The starting design is a nanobody of 112 residues, modelled against an OTU domain-containing protein from Macrosiphini aphids.

Target sequence: MPKKSKPLTTPKKLIDVLGDGNCWYRCISLWINGSEEHHELVRLKLYQFFMTDNRVRAYVGDIDSYLDINPLNVIGTWATDVEIFATALMLNTNIYIYSDYHKSWQLFGKNGNYKDGVRVNENCLYMCHINRNHYSVVADVNDK

Starting nanobody: EVQLVESGGGLVQAGGSLRLSCVASGIGANLDFMAWYRQPPGNERDWVATIINDTTFYADSVKGRFTVSRDNAKNTLYLQMNSLEPEDTATYYCWDEEREIWGQGTLVTVSS

Co-folded model of the target and the binder:
């Protein structure tokens, strides 16, 4: 985890995971239990949360139509911004994602808020979004 | 700096219960992202359970039998272990994810 006393600069150290359509859930598994191997548990927990949380329903609207296109309970289905939003709510923590496309940190907030271009470091989850198709864990950031 | 001290381990018969404690002390201590791991004799450290804020995750081998909780006023993380089996015999460690520190461990021995 990047140290709280450092500004949120560019990623320095990444911990990569298997790029098999489960990479978001593998990154979350790595954060919660030190191994990407429990990614199915994370997916199942998020699916259960998705089906029961009123904030997710308010964000998505028609859950059944969403799941027809994005069956998040099916192994290998890529996470979208919707799953990232729901993950932040489920864990009740901010999630910061560095986009190598935007060259900026994006906040998916624990209260359902989103912001691009953030620079605040805090005690939460940090990811890197690589080539717009893969997620890795950010273990440390560069010095100013 | 923060230190973690586990306690509550001991010898118990199969089917019994124990509650482990992990006390966090030092400036900046908090229990927002905490985990329990265990190391069976002669084996590697295995993940047991994690608590992130109000959300808990459990390894399949302990699900339904173990419960993580915390008391922020006492800076203490708990692991309630019920229906203990001999396979639960291990040294149990608490882990602080933010600070990347381990406690010293507490030994749990479950006899048949």
């Amino acid at each position: 985890m990047p140290k709280k006393s450092k500004p949120l600069t560019t990623p320095k150290k990444l911990i990569d995971v298997l790029g098999d359509g489960n990479c978001w859930y593998r990154c979350i598994s790595l954060w919660i239990n030190g191994s990407e191997e429990h990614h199915e548990l994370v997916r199942l927990k998020l699916y259960q949360f998705f089906m029961t949380d009123n904030r997710v329903r308010a964000y998505v609207g028609d859950i059944d139509s969403y799941l027809d296109i994005n069956p998040l309970n099916v192994i290998g289905t890529w996470a979208t911004d919707v799953e990232i939003f729901a993950t932040a709510l489920m864990l009740n923590t901010n999630i910061y994602i560095y986009s190598d496309y935007h060259k900026s940190w994006q906040l998916f907030g624990k209260n359902g808020n989103y912001k691009d271009g953030v620079r605040v470091n805090e005690n939460c989850l940090y990811m890197c979004h690589i080539n717009r198709n893969h997620y890795s864990v950010v273990a440390d950031v560069n010095d100013k | 700096e923060v230190q973690l001290v586990e306690s509550g381990g001991g010898l118990v018969q199969a089917g019994g219960s124990l509650r482990l404690s992990c006390v966090a002390s030092g400036i900046g201590a908090n229990l927002d992202f905490m985990a329990w791991y265990r190391q069976p004799p002669g084996n590697e450290r295995d993940w047991v359970a994690t608590i992130i804020n109000d959300t808990t995750f459990y390894a399949d081998s302990v699900k339904g039998r173990f419960t993580v909780s915390r008391d922020n006023a006492k800076n203490t993380l708990y692991l309630q272990m019920n229906s203990l089996e001999p396979e639960d015999t291990a040294t149990y460690y608490c882990w602080d994810e933010e600070r990347e520190i381990w406690g010293q461990g507490t030994l749990v021995t479950v006899s048949s």

Residues are numbered sequentially along each chain, not by an antibody scheme, and every mutation is in the nanobody. Its CDR2 loop lies across the target's helical residues Ile32, Leu41, Lys45, Met90 and Leu91. Framework residues Tyr37 and Trp47 meet the target around Asn33, while CDR1 and CDR3 reach the target's Met1, Trp31, Asn123 and Leu125. All structures and binding changes here are computed, and none has been confirmed by measurement.

The nanobody's Ile52 rests against the target's Ile32 and Leu91, and its Tyr58 grazes target Leu41. If p.Ile52Leu and p.Tyr58Phe are introduced together, does predicted binding go down? Yes, it drops, and the starting design remains the current lead. No reliable pose emerges. Leucine branches differently and may fit the nonpolar patch less well, but the lost tyrosine hydroxyl could also matter.

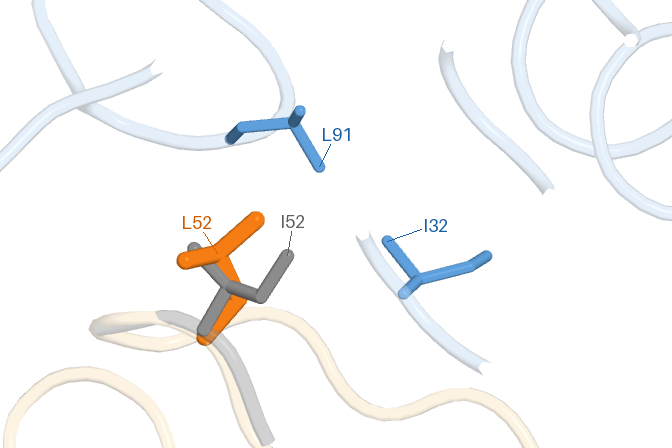
The p.Ile52Leu mutation, overlaid on the earlier pose, is shown with the old side chain in gray, the new one in orange and target Ile32 and Leu91 in blue. In every panel, a dashed line is a polar contact in that particular model; only those that persist from model to model count as bonds in the text.

Would p.Ile52Phe alone, at that same contact with target Ile32 and Leu91, be expected to raise or lower binding relative to the current lead? Lower it, most likely. The model cannot place this design with confidence. Phenylalanine is hydrophobic too, so the trouble is probably shape, with a broad ring replacing a compact branch.

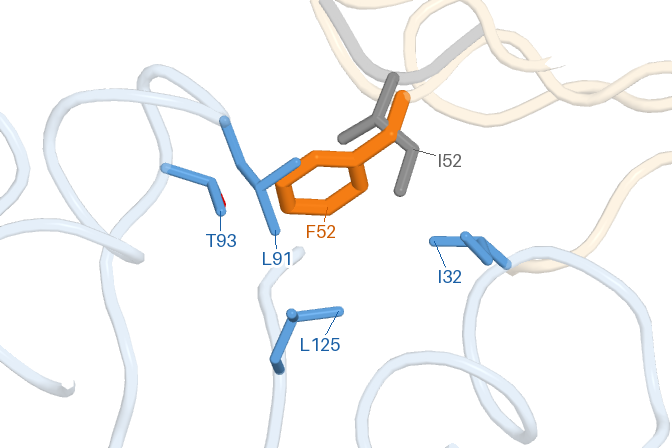
Here p.Ile52Phe is laid onto the earlier pose near target Ile32, Leu91, Thr93 and Leu125.

In CDR1, Phe33 lies against the target's Met1 and Leu125. How does p.Phe33Pro fare against the current lead? It fares far worse in the prediction, and its position on the target is uncertain. Proline removes the aromatic surface and constrains the backbone, and either could unsettle this part of the interface.

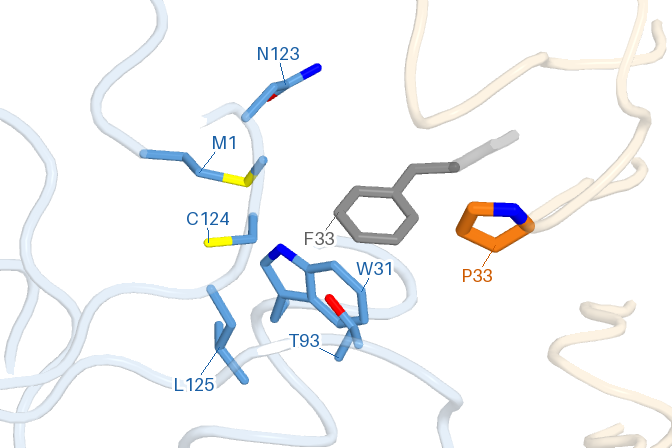
This view shows p.Phe33Pro with target residues including Met1, Trp31 and Leu125.

In CDR3, Glu97 leans on the target's Trp31. With p.Glu97Ile, does modelled binding go down? No, it goes up, and this design becomes the current lead. Ile97 only brushes target Trp31 and Ile32, so new packing hardly explains the gain. The benefit may come from removing a charge beside nonpolar side chains, where a carboxylate would give up water for little return.

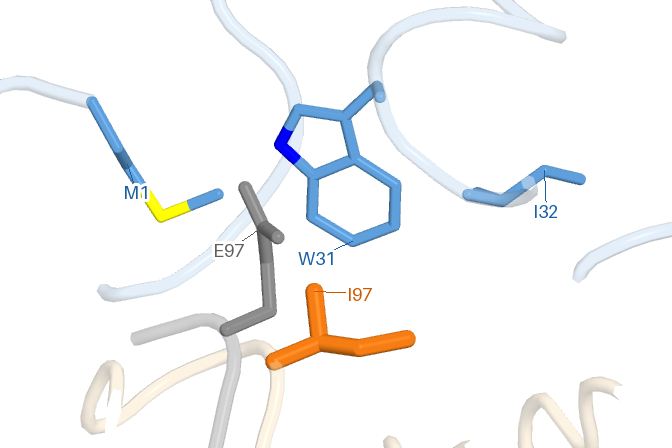
The p.Glu97Ile mutation appears beside target Met1, Trp31 and Ile32.

The current lead's Phe57 nestles among target Ile32, Val42, Lys45 and Leu91, while its Glu100 just reaches target Met1. Would p.Phe57Tyr with p.Glu100Met be expected to raise or lower binding? Lower it sharply, most likely, and no dependable pose is found. An added hydroxyl could crowd the largely nonpolar site around position 57, though the effects of the two mutations cannot be separated.

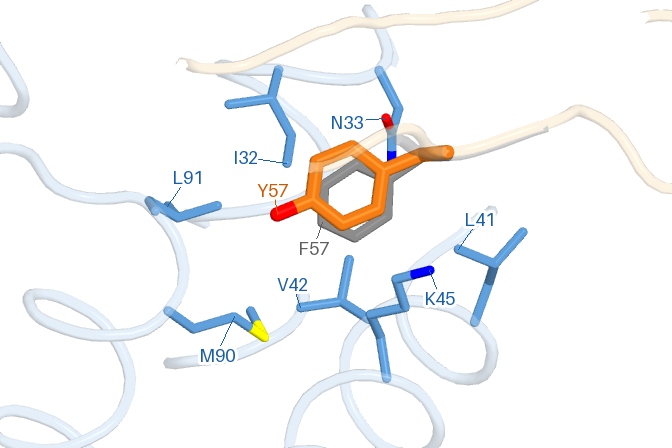
An overlay on the earlier pose shows p.Phe57Tyr among target Ile32, Leu41, Val42, Lys45 and Leu91.

The nanobody's Asn53 hydrogen-bonds to the backbone of target Leu91 and Asn92 and also rests against Asn92. How does p.Asn53His compare with the current lead? It is predicted to fare worse, and its binding mode is unresolved. Histidine can form hydrogen bonds, but its bulkier ring probably cannot present them where the small amide does.

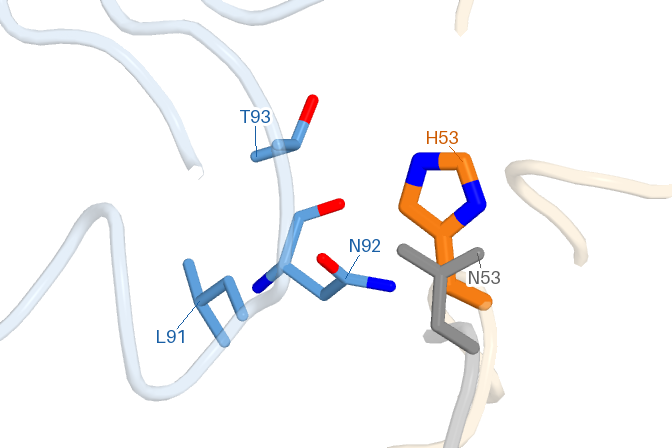
This close-up shows p.Asn53His with target Leu91, Asn92 and Thr93.

The nanobody's Ile52 and Phe57 both touch target Ile32 and Leu91, with Phe57 also reaching Val42 and Lys45. If p.Ile52Met and p.Phe57Arg go in together, does computed binding fall? Yes, it falls steeply, leaving no trustworthy pose. Methionine is more flexible than isoleucine, and arginine would bring positive charge near target Lys45. Either or both could be responsible.

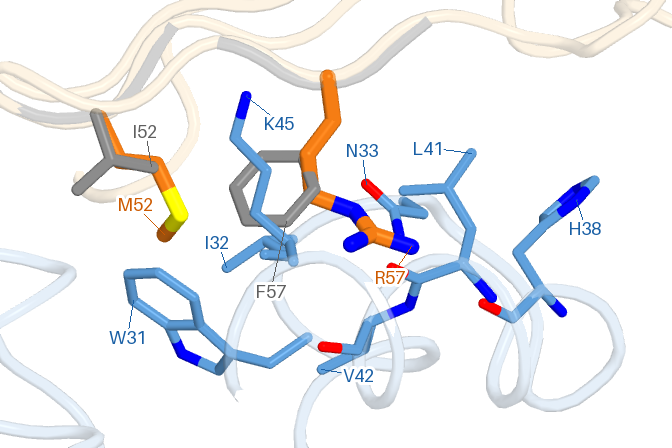
The p.Phe57Arg and p.Ile52Met mutations are laid onto the earlier pose near target Ile32, Leu41, Val42 and Lys45.

Would p.Asn53Thr, replacing the amide that bonds to the backbone of target Leu91 and Asn92, be expected to raise or lower binding? Lower it a great deal, most likely. The model does not settle on a placement. Threonine's hydroxyl sits closer to its own main chain and may fall short of the target, so polarity alone seems insufficient.

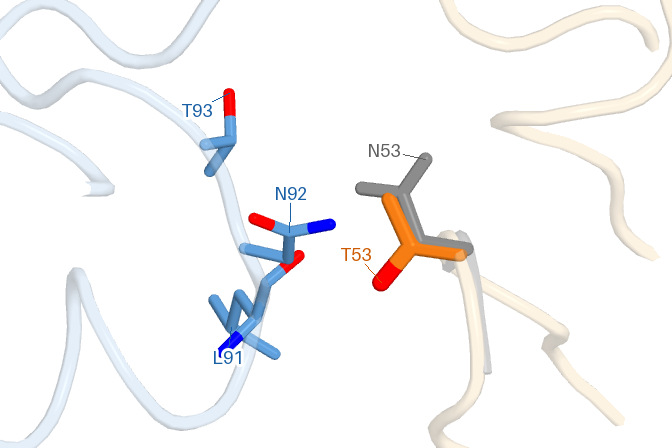
Here p.Asn53Thr is overlaid on the earlier pose beside target Leu91, Asn92 and Thr93.

How does p.Phe57Glu, replacing the ring held among target Ile32, Val42, Lys45 and Leu91, fare against the current lead? It fares much worse in the calculation, with no convincing pose. A salt bridge to target Lys45 is conceivable, but it probably could not repay the cost of losing the ring and burying a charge among hydrophobic neighbors.

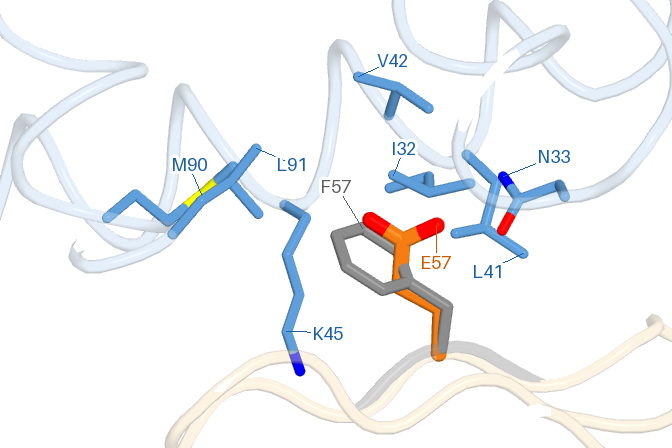
The p.Phe57Glu mutation is set onto the earlier pose among target Ile32, Leu41, Val42, Lys45 and Leu91.

If p.Phe57Trp instead puts a larger aromatic against those same target residues, does predicted binding go down? Yes, it drops heavily, and the complex cannot be modelled with confidence. Aromatic character is preserved, which suggests that the site has room for a phenyl ring but not for an indole.

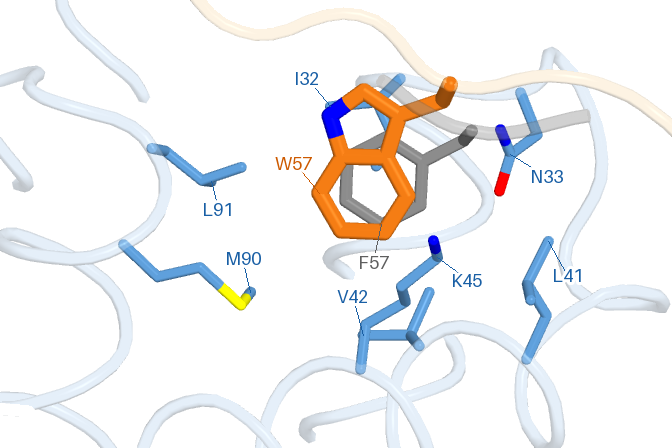
This view shows p.Phe57Trp with target Ile32, Leu41, Val42, Lys45 and Leu91.

Would p.Ile52Thr, at the contact with target Ile32 and Leu91, be expected to raise or lower binding? Lower it greatly, most likely, and the pose is again uncertain. Threonine keeps the beta branch but is smaller and polar. Taken with the other substitutions here, this suggests that both isoleucine's shape and its hydrophobicity matter.

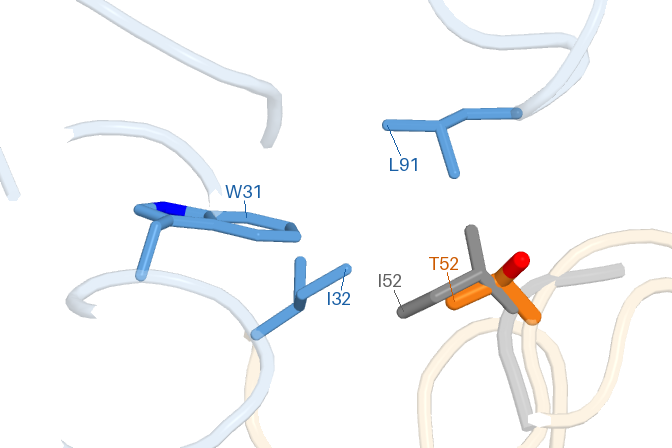
An overlay on the earlier pose places p.Ile52Thr near target Trp31, Ile32 and Leu91.

The nanobody's Thr55 hydrogen-bonds to the backbone of target Met90 and touches Leu91, while Thr56 bonds through its own backbone to target Lys45. How does p.Thr55Arg with p.Thr56Leu compare with the current lead? It is predicted to fare far worse, and no clear docking arrangement appears. Arginine may be unwelcome near target Lys45. Leucine could in principle keep the backbone bond but might shift the loop, so neither mutation can be singled out.

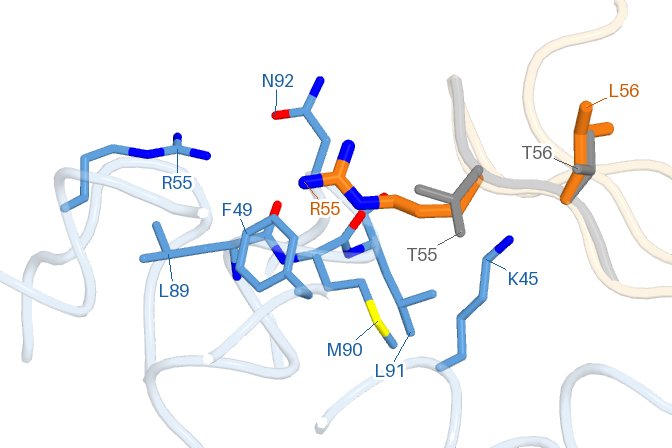
The p.Thr55Arg and p.Thr56Leu mutations are laid onto the earlier pose near target Lys45, Met90 and Leu91.

The nanobody's Asp54 has no lasting contact with the target, whereas Thr55 engages target Met90 and Leu91. With p.Asp54Glu and p.Thr55Met together, does modelled binding go down? No, it goes up, and both mutations join Ile97 in the current lead. Glu54 still makes no steady contact, and Met55 lies against target Met90 in place of the old hydrogen bond. Elsewhere, Phe33 gains target Leu91, Tyr37 bonds to the backbone of target Gly34, Phe57 trades target Leu91 for Asn33, and Asn53 loses its bond to target Asn92. Nonpolar packing between the methionines is a plausible benefit, but neither mutation is tested alone.

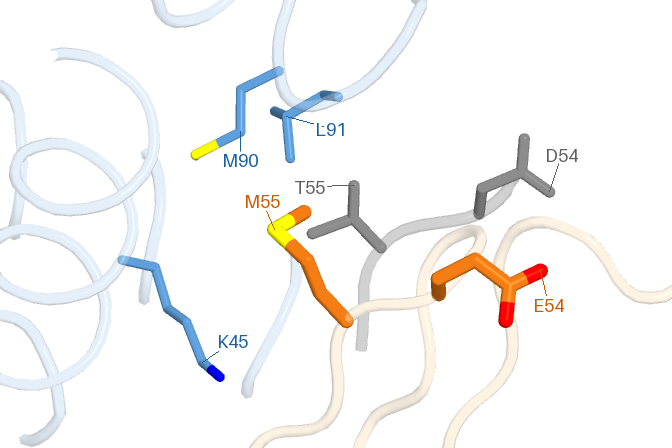
This close-up shows p.Thr55Met and p.Asp54Glu with target Lys45, Met90 and Leu91.

The current lead's Thr50 sits against target Ile32, hydrogen-bonding to its backbone and to target Asn33. Would p.Thr50Arg be expected to raise or lower binding? Lower it severely, most likely, with no credible pose. Threonine supplies both packing and hydrogen bonds at close range, and a long, charged side chain probably cannot fit there.

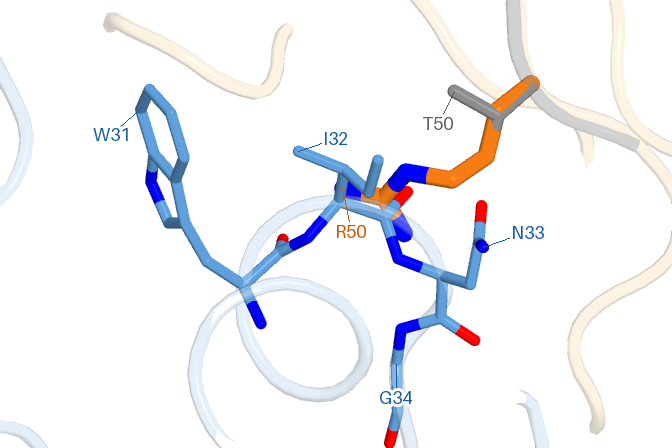
Here p.Thr50Arg is overlaid on the earlier pose beside target Trp31, Ile32, Asn33 and Gly34.

In the current lead, Glu98 only skims target Trp31, Thr93 and Asn123. How does p.Glu98Leu fare? It fares far better in the prediction and takes over as the current lead. Leu98 settles against target Asn123 and Cys124, and Glu100 now packs against target Met1, although Phe33 loses target Trp31 and Phe57 loses target Val42. A loosely engaged charge gives way to a hydrophobic side chain that fits the surface, which probably accounts for the gain.

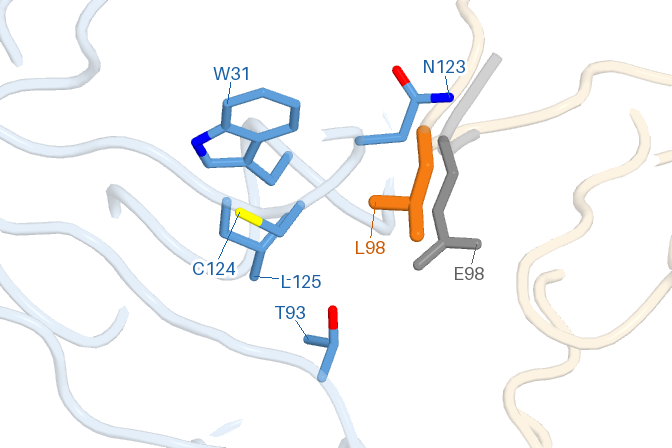
The p.Glu98Leu mutation appears with target Trp31, Thr93, Asn123, Cys124 and Leu125.

The nanobody's Phe57 now touches target Ile32, Asn33, Leu41 and Lys45. If p.Phe57Ser is introduced, does computed binding fall? Yes, it falls a long way. Ser57 hydrogen-bonds to target Asn33 and still touches Leu41, but no longer reaches Ile32 or Lys45. Trp47 also loses target Leu41, Thr50 its bond to target Asn33, and Ile97 its contact with target Ile32. The new hydrogen bond apparently cannot replace a ring that fills the site and may steady its neighbors.

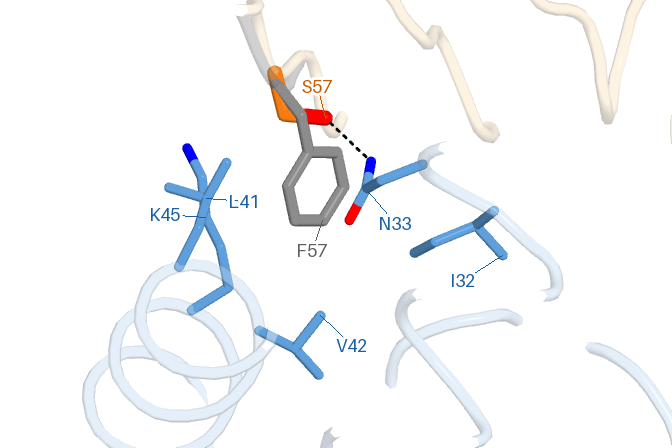
This view shows p.Phe57Ser among target Ile32, Asn33, Leu41, Val42 and Lys45.

The current lead's Asn53 retains its hydrogen bond to the backbone of target Leu91. Would p.Asn53Asp be expected to raise or lower binding? Lower it markedly, most likely, and the model finds no secure placement. Aspartate has nearly the same shape but lacks the amide's hydrogen-bond donor, so it may leave a negative charge facing a backbone carbonyl.

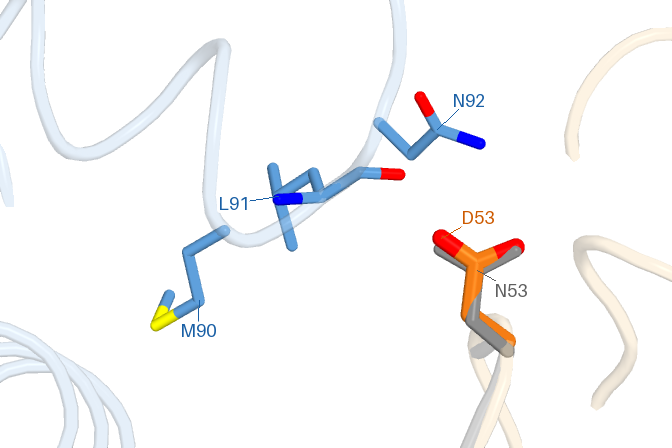
The p.Asn53Asp mutation is laid onto the earlier pose near target Met90, Leu91 and Asn92.

The best design overall carries p.Asp54Glu, p.Thr55Met, p.Glu97Ile and p.Glu98Leu. It is predicted to bind far better than the starting nanobody, and its interface is modelled with confidence.

Final nanobody: EVQLVESGGGLVQAGGSLRLSCVASGIGANLDFMAWYRQPPGNERDWVATIINEMTFYADSVKGRFTVSRDNAKNTLYLQMNSLEPEDTATYYCWDILREIWGQGTLVTVSS

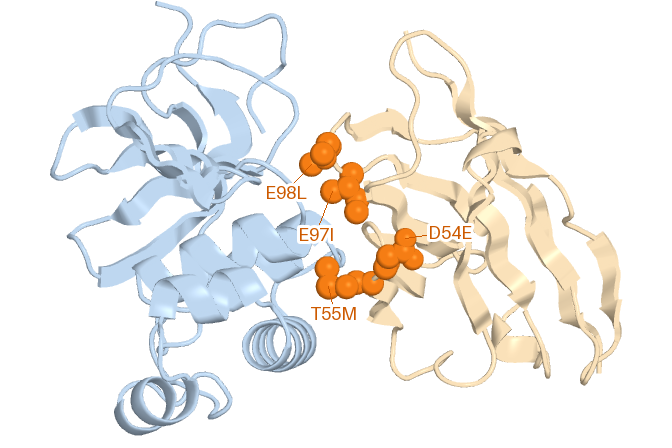
The whole final complex is shown with the target in pale blue, the nanobody in pale orange and the side chains that differ from the start as orange spheres.

Against this target, the predictions favor a closely fitted CDR2. They prefer isoleucine at nanobody position 52, against target Ile32 and Leu91, and phenylalanine at 57, among target Ile32, Asn33, Leu41 and Lys45. Beside these, Thr50 and Asn53 supply short polar side chains that bond to the target's backbone. Phe33, which ends up against target Leu91 and Thr93, is favored over proline. Framework Tyr37 and Trp47 also contribute contacts, though neither is varied.

Around this core, the predictions favor hydrophobic side chains over glutamate in CDR3: isoleucine at 97, by target Ile32, and especially leucine at 98, against target Asn123 and Cys124. Methionine at 55, facing target Met90, is favored in combination with Glu54. They argue against resizing the side chains at 52 and 57, replacing the amide at 53, or bringing charge into positions 50, 53 and 57.